Engineer: The target is a GNAT family N-acetyltransferase from Bacillaceae: MTVAIRPVEIRDAAALHRIYIQEDVLPYMVFLPSMRPEAVENRLRNLGPQEYEFVAELDGKVAGFIGMSQGQGRRSHRGDLFIGVDSARHGSGIGSALLTKMLDLADNWLMLERIELGVLATNPKAKALYERFGFVEEGVRRGSLKADGSFVDEIMMARLRPGGLLTR

The starting design is a 72-residue minibinder: MLTPAERGAASIEFYKVYVRNSPNGEDPTDAEIDAFLKAVDDGVPEAQRLYEGLREHGSSGTDELFEAYRRQ

Backbone model:
């Protein structure tokens, strides 16, 4: 299976929206099912210089995305990461392709020391993906999001740059 | 047993060597990466040798070690 990773373009908004609202994706995102495609397009038009986003293409179609926001000032060594994969493509290596690309940018071009994310406790496959790439659980935000008539915990995870200033 | 940091670094470098040695640049599946990491933990010789090469040099120069692991 051949995955092509490229920077996000504004024309990807419709494909990203389609992924965000999938029944098997939306419960693990912070978005509401009413989210409009225009909201995605506006976000892409307004990406700042310290916001980095790639899409994964499979057979010419967008199948996943990864984004990272670099911190500012005393937090400029940190990134806050999010990722999503078309539910039909789970387990096929798209998440790993996206992480490999973003972590290369983070480690070797931006030279960030710490990358962090939240993963819902109800999403063990995403947690396993992050653990495969060196993320470690640092805590739990109890009742962090509303979902499906209830509340879900959010697991906070972080990865320190291999061979970097913070690895001990 | 690999630490989290070692597993993460190994996963990235294994991904790179896998893609480079695939005829059409195919990506590894999650299961293939997990199988490699498990083989390293289990002491499989070819996996251990590939891991040591990846750790020492990154994915560069590990093509023969990767092929030996794949032939396994």
């Amino acid at each position: 299976m051949t995955v092509a990773i490229r920077p996000v373009e504004i024309r990807d908004a419709a494909a990203l929206h389609r992924i965000y609202i999938q029944e098997d994706v939306l419960p693990y995102m912070v978005f509401l099912p009413s989210m409009r495609p225009e909201a995605v397009e506006n976000r892409l038009r307004n990406l700042g210089p310290q916001e980095y986003e790639f899409v994964a293409e499979l057979d010419g179609k967008v199948a996943g995305f990864i984004g990272m926001s670099q911190g500012q000032g005393r937090r400029s060594h940190r990134g806050d990461l999010f990722i999503g994969v078309d539910s039909a493509r789970h387990g096929s290596g798209i998440g790993s392709a996206l992480l490999t690309k973003m972590l290369d940018l983070a480690d070797n071009w931006l030279m960030l020391e710490r990358i962090e994310l939240g993963v819902l406790a109800t999403n063990p496959k995403a947690k396993a993906l992050y653990e495969r790439f060196g993320f470690v659980e640092e805590g739990v935000r109890r009742g962090s999001l509303k979902a499906d008539g209830s509340f879900v915990d959010e697991i906070m995870m972080a990865r320190l740059r291999p061979g970097g200033l913070l690895t001990r | 047993m690999l630490t989290p940091a070692e597993r993460g670094a190994a996963s990235i470098e294994f991904y790179k060597v896998y893609v480079r040695n695939s005829p059409n640049g195919e990506d590894p599946t999650d299961a293939e990466i997990d199988a490699f990491l498990k083989a390293v933990d289990d002491g499989v010789p070819e996996a251990q040798r590939l891991y040591e090469g990846l750790r020492e040099h990154g994915s560069s120069g590990t093509d023969e070690l990767f092929e030996a692991y794949r032939r396994q």

Analyst: Every structure and every effect on binding here is a computational prediction, not a measurement.

Engineer: Good or bad for binding: Arg7Ile, in the binder's first helix?

Analyst: Neither, by prediction, so the parent sequence stays. Arginine only grazes target Arg132, while isoleucine rests against it. Binder Tyr15 also loses contact with target Ser96, and there is no clear net gain.

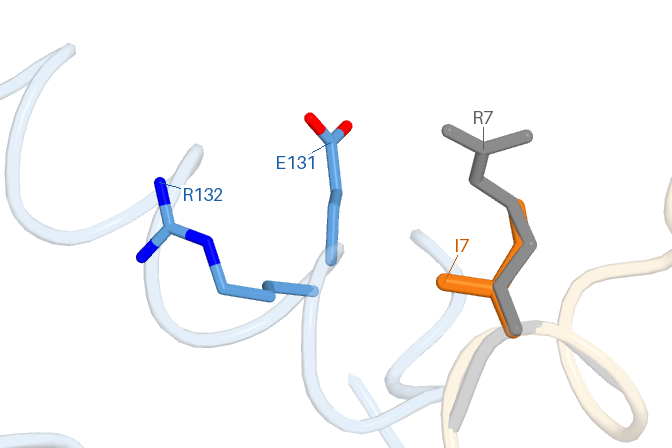
Arg7Ile near target Glu131 and Arg132, with the old side chain gray, the new one orange and target residues blue. The close-ups each come from a single predicted structure, whose polar contacts are dashed; the text counts only contacts that most of the models share.

Engineer: Can you tell me whether Ile12Tyr, in the same helix, damages the interface?

Analyst: Yes, binding is predicted to suffer. Isoleucine sits against target Leu103 and Phe133, both hydrophobic. The tyrosine variant cannot be placed reliably, perhaps because its larger, polar-tipped ring fits that patch poorly.

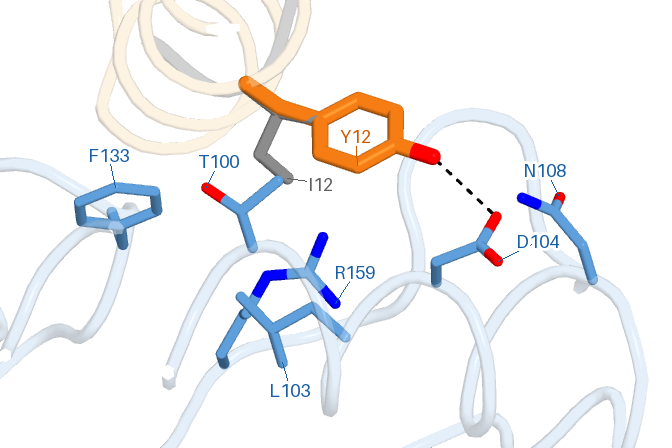
Ile12Tyr with target Thr100, Leu103, Asp104 and Phe133.

Engineer: Say whether Glu26Leu, in the binder's loop, hurts or helps binding.

Analyst: Neither, as modelled. Both side chains lie against target Met1, which suggests that this contact does not need a charge. Glu26 stays.

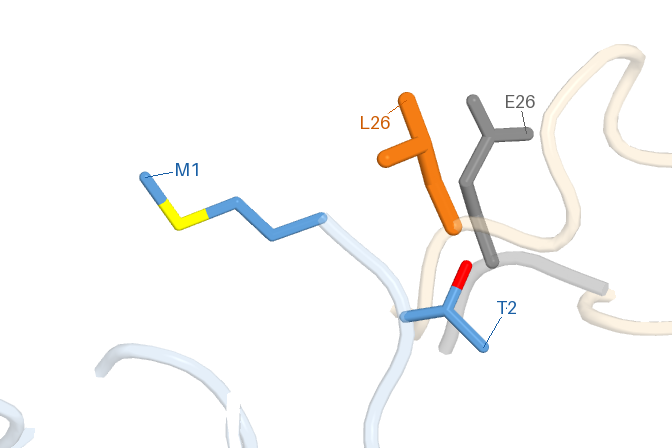
Glu26Leu beside target Met1 and Thr2.

Engineer: Is Ile33Val, in the binder's second helix, good or bad for binding?

Analyst: Bad, by prediction. Isoleucine leans on target Arg132, and with valine no dependable bound arrangement emerges. Valine is one carbon smaller and may leave this spot underfilled.

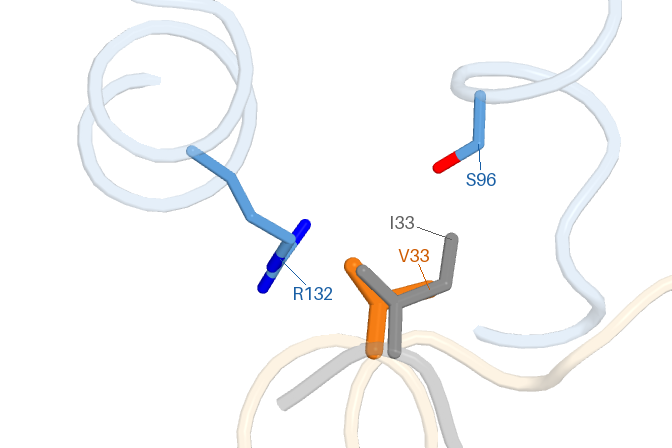
Ile33Val with target Ser96 and Arg132.

Engineer: Does Gly8Asn, in the first helix, damage the interface?

Analyst: Yes, predicted binding weakens. Glycine lightly touches target Arg132, Phe133 and Gly134, and the variant's placement is uncertain. The helix probably passes too close to the target here to admit an asparagine side chain.

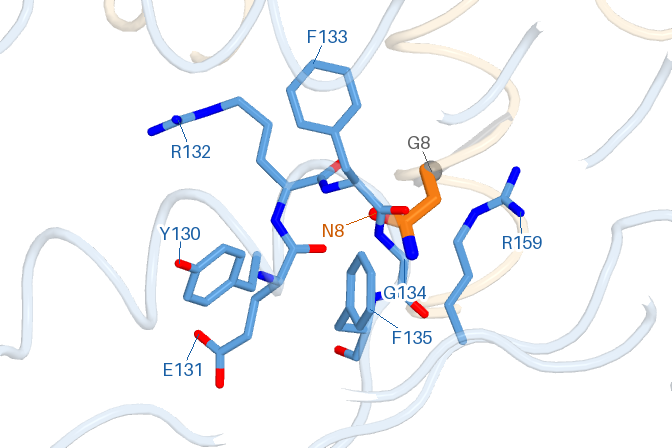
Gly8Asn laid onto the parent's pose, near target Arg132, Phe133 and Gly134.

Engineer: Does Pro4Tyr, near the start of that helix, hurt or help?

Analyst: It hurts predicted binding. Proline's compact ring meets target Val136, whereas the tyrosine variant finds no convincing fit. Extra bulk or the loss of proline's rigidity could be responsible.

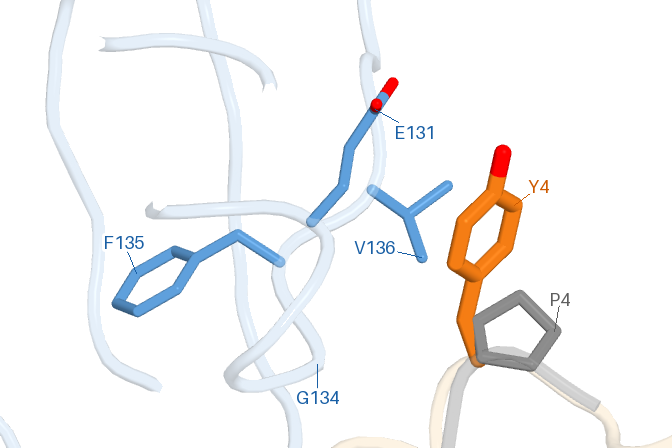
Pro4Tyr with target Gly134, Phe135 and Val136.

Engineer: Good or bad for binding: Asp27Pro, in the loop?

Analyst: Good, by prediction, and it joins the parent sequence. Aspartate touches target Val3 and hydrogen-bonds to the backbones of target Met1 and Val3. Proline keeps only the packing against Val3. Hydrogen bonds from binder Asn24 to target Thr2 and from binder Asp30 to target Ser96 also disappear, so the contacts alone do not explain the gain. Proline may stiffen the loop in a useful shape while giving the valine a nonpolar neighbour.

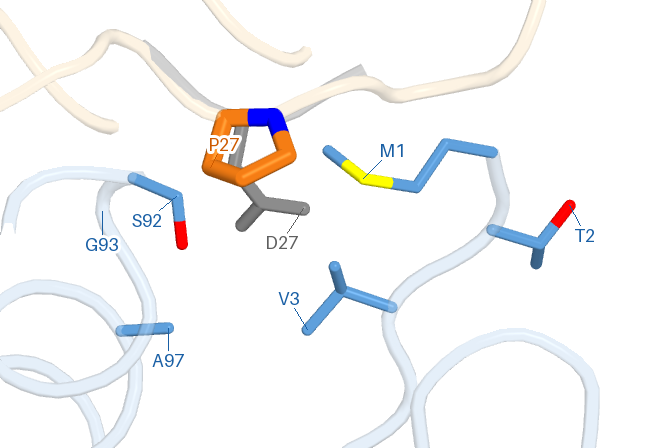
Asp27Pro with target Met1, Thr2, Val3 and Gly93.

Engineer: Can you tell me whether Tyr15Val, in the first helix, damages this new parent's interface?

Analyst: No, predicted binding improves greatly, and the substitution is carried forward. Tyrosine spreads across Ser96, Ala97 and Thr100 on a target helix, while valine touches only Thr100. Binder Lys16 now reaches target Thr100 and forms a salt bridge with target Asp104, and binder Pro27 meets target Gly93. Removing the large ring plausibly lets the surfaces settle together.

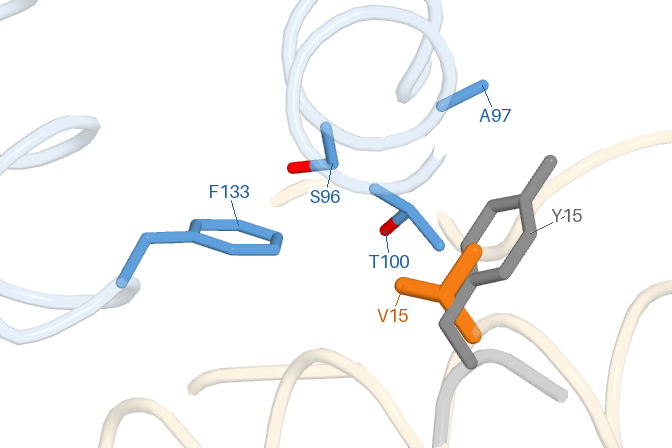
Tyr15Val with target Ser96, Ala97, Thr100 and Phe133.

Engineer: Say whether Ile33Leu, in the second helix, hurts or helps.

Analyst: It helps predicted binding and enters the parent sequence. Leucine keeps the contact with target Arg132 and adds target Phe133. Binder Arg7, Asp34 and Leu37 also settle against that arginine, although binder Ser11 stops packing there and binder Lys16 loses its salt bridge. Leucine branches farther from the backbone than isoleucine, so better reach may explain both this gain and the earlier loss with the shorter valine.

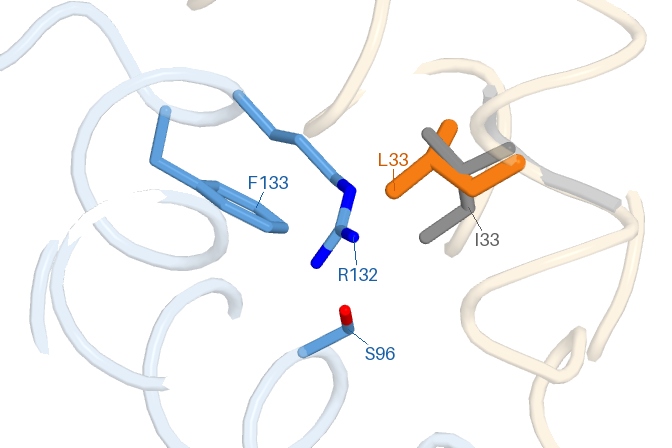
Ile33Leu with target Ser96, Arg132 and Phe133.

Engineer: Good or bad for binding: Asp30Gln, early in the second helix?

Analyst: Bad, with a large predicted loss. Both residues touch target Gly91 and Arg132 and make a backbone hydrogen bond with Gly91. Neutral glutamine, however, loses aspartate's salt bridge to Arg132, the likely cause. The bridge from binder Lys16 to target Asp104 returns without making up for it.

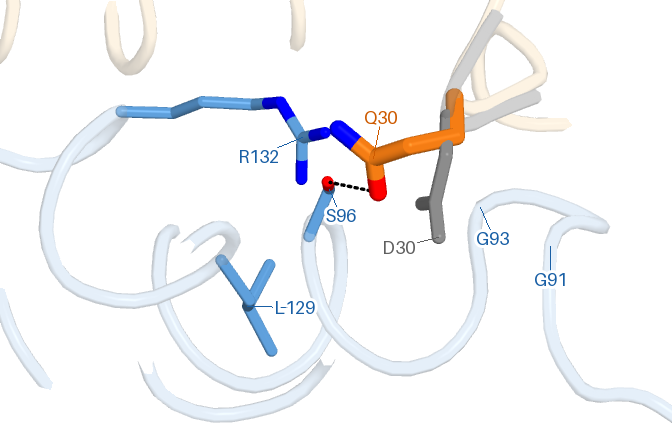
Asp30Gln with target Gly91, Ser96 and Arg132.

Engineer: Would Asn24Asp, in the loop, damage the interface?

Analyst: No, binding is expected to hold about level, and the parent sequence keeps Asn24. Both residues lie against target Met1 and pair backbone to backbone with target Val3. Aspartate adds a hydrogen bond to the Met1 backbone, with no evident benefit.

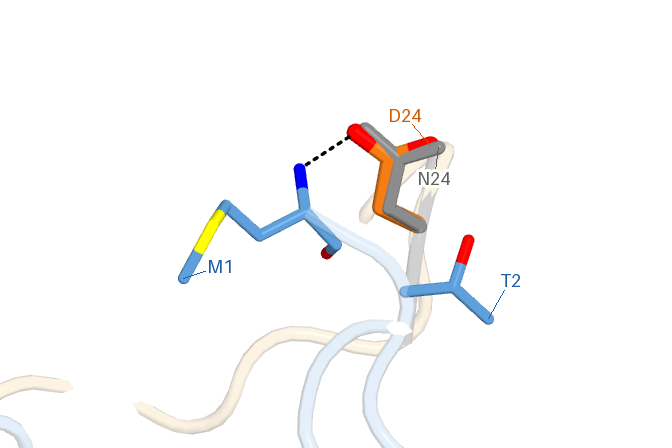
Asn24Asp beside target Met1 and Thr2.

Engineer: Does Asp30His hurt or help?

Analyst: It hurts predicted binding badly. Histidine preserves the contacts with target Gly91 and still touches target Arg132, but the salt bridge to that arginine is gone. As in the glutamine round, binder Lys16 regains target Asp104 without a rescue. The missing negative charge again looks responsible.

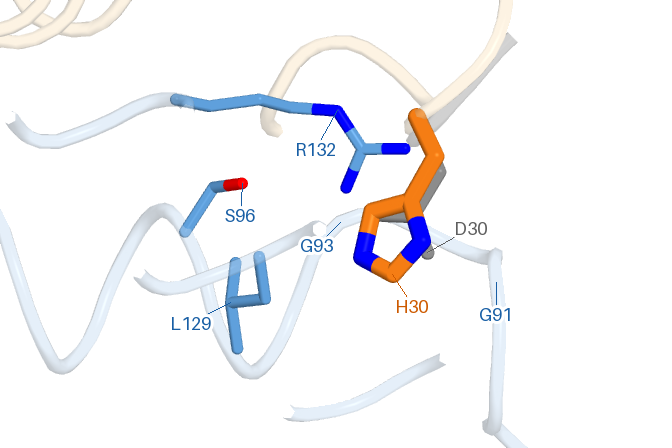
Asp30His with target Gly91, Ser96 and Arg132.

Engineer: Good or bad for binding: Asp34Ala, one turn along that helix?

Analyst: Neither, as computed, so Asp34 stays. Aspartate lies against target Arg132 and forms a salt bridge with it, while alanine hardly reaches it. Binder Asp30 stops packing against the arginine but keeps its own salt bridge, which may be why this one is dispensable.

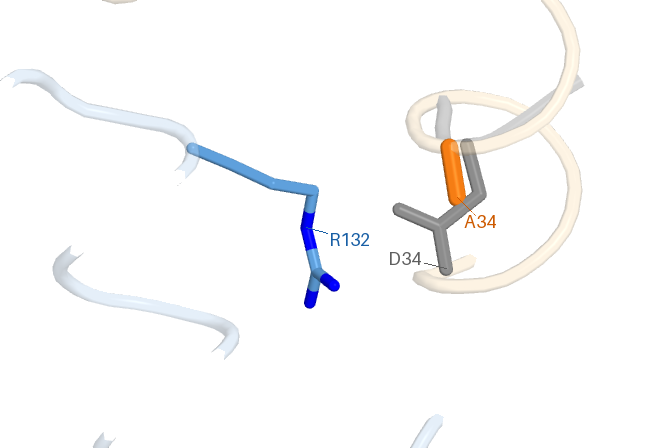
Asp34Ala beside target Arg132.

Engineer: Can you tell me whether Arg7Lys, in the first helix, damages the interface?

Analyst: No, modelled binding is about the same, and the parent sequence is unchanged. Binder Arg7 now rests against target Arg132, and lysine, similarly long, flexible and positive, does likewise.

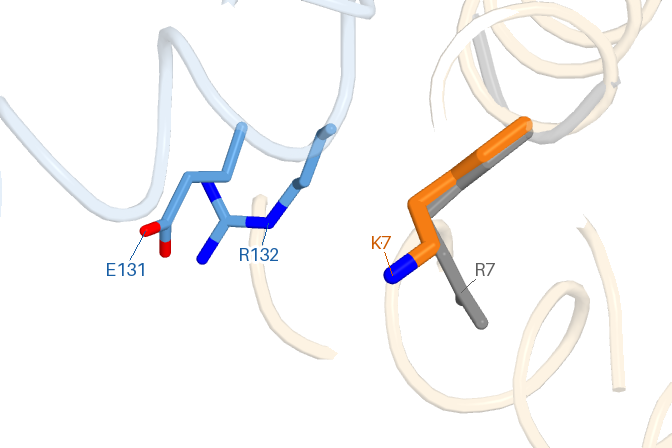
Arg7Lys near target Glu131 and Arg132.

Engineer: Say whether Pro28Asn, in the loop, hurts or helps.

Analyst: It hurts, with a large predicted drop. Proline only brushes target Ser92 and Gly93, yet the variant cannot be positioned with confidence. Such light contacts do not explain the loss. Proline may instead hold the loop in shape ahead of the second helix.

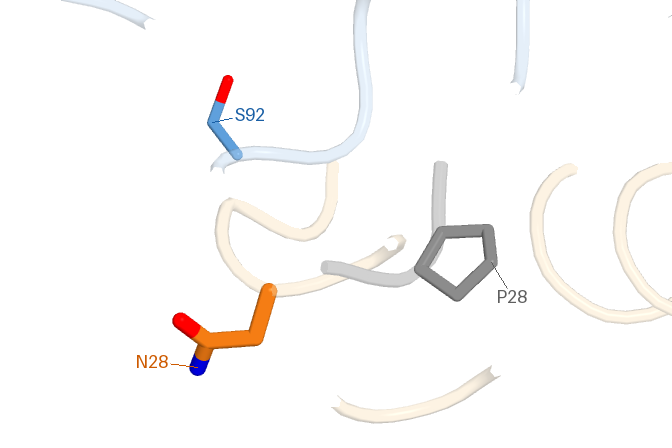
Pro28Asn laid onto the parent's pose, beside target Ser92.

Engineer: Is Asp30Trp good or bad for binding?

Analyst: Very bad, by prediction. Tryptophan still touches target Gly91 and Arg132, keeps the backbone hydrogen bond and adds contacts with target Lys125 and Leu129. Binder Lys16 also regains target Asp104. But like glutamine and histidine, tryptophan forfeits the salt bridge to Arg132, and extra surface apparently cannot replace it.

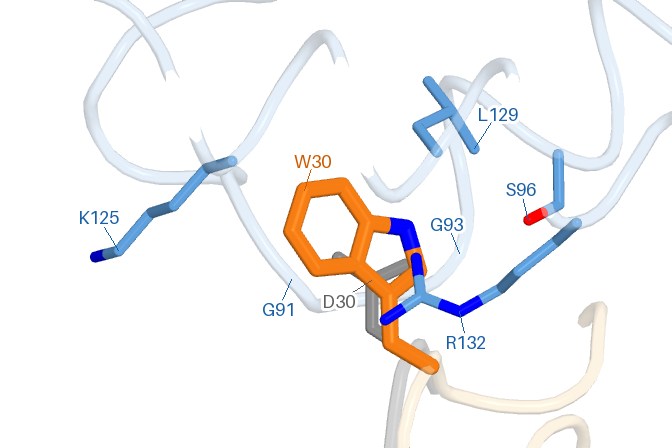
Asp30Trp with target Gly91, Lys125, Leu129 and Arg132.

Engineer: Does Arg7Trp damage the interface?

Analyst: Yes, binding is expected to suffer. Tryptophan only skims target Arg132, where arginine lay against it, and the return of binder Lys16's bridge to target Asp104 does not compensate. Since isoleucine and lysine are tolerated in earlier rounds, the broad, rigid ring is a likelier problem than the lost charge.

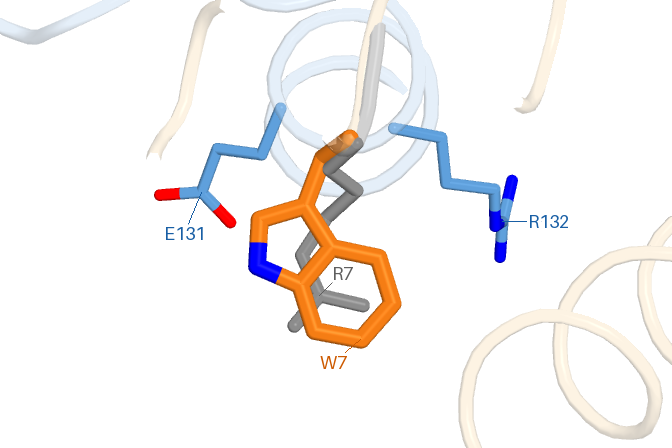
Arg7Trp near target Glu131 and Arg132.

Engineer: Which design comes out best overall?

Analyst: Asp27Pro+Tyr15Val+Ile33Leu, which has a confidently modelled interface and is predicted to bind far better than the start. Its sequence is: MLTPAERGAASIEFVKVYVRNSPNGEPPTDAELDAFLKAVDDGVPEAQRLYEGLREHGSSGTDELFEAYRRQ

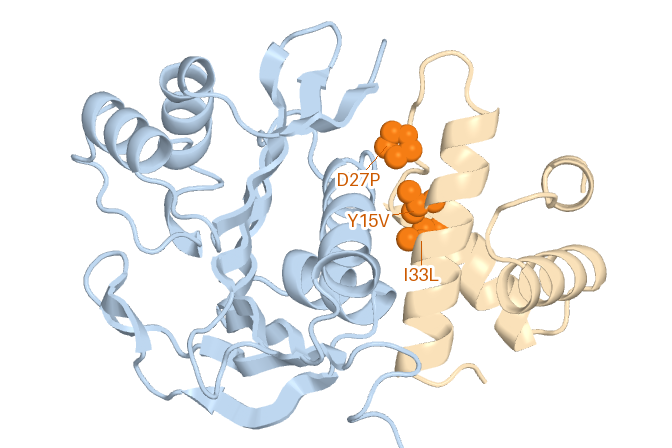
The whole final complex, with the target pale blue, the binder pale orange and the side chains changed by Asp27Pro+Tyr15Val+Ile33Leu as orange spheres.

Engineer: What does this target want from a binder?

Analyst: The predictions favor an interface built around target Arg132 and Phe133. Binder position 30 wants aspartate, apparently for its salt bridge to the arginine, and position 33 does best with leucine, which reaches both residues. Binder Ser11 hydrogen-bonds to the arginine's backbone, while binder Arg7, Asp34 and Leu37 gather around it.

Along the binder's first helix, they favor modest nonpolar side chains: Pro4 against target Val136, Ile12 against target Leu103 and Phe133, and Val15 against target Thr100, with glycine kept at position 8. In the binder's loop, they favor proline at both 27 and 28, the former lying against target Val3, Gly93 and Ala97. Binder positions 24, 26 and 34 tolerate the substitutions tried.

They argue against large aromatic rings at binder positions 4, 7, 12 and 15, asparagine at 8 or 28, a shorter side chain at 33, and giving up the negative charge at 30, even in exchange for more contact.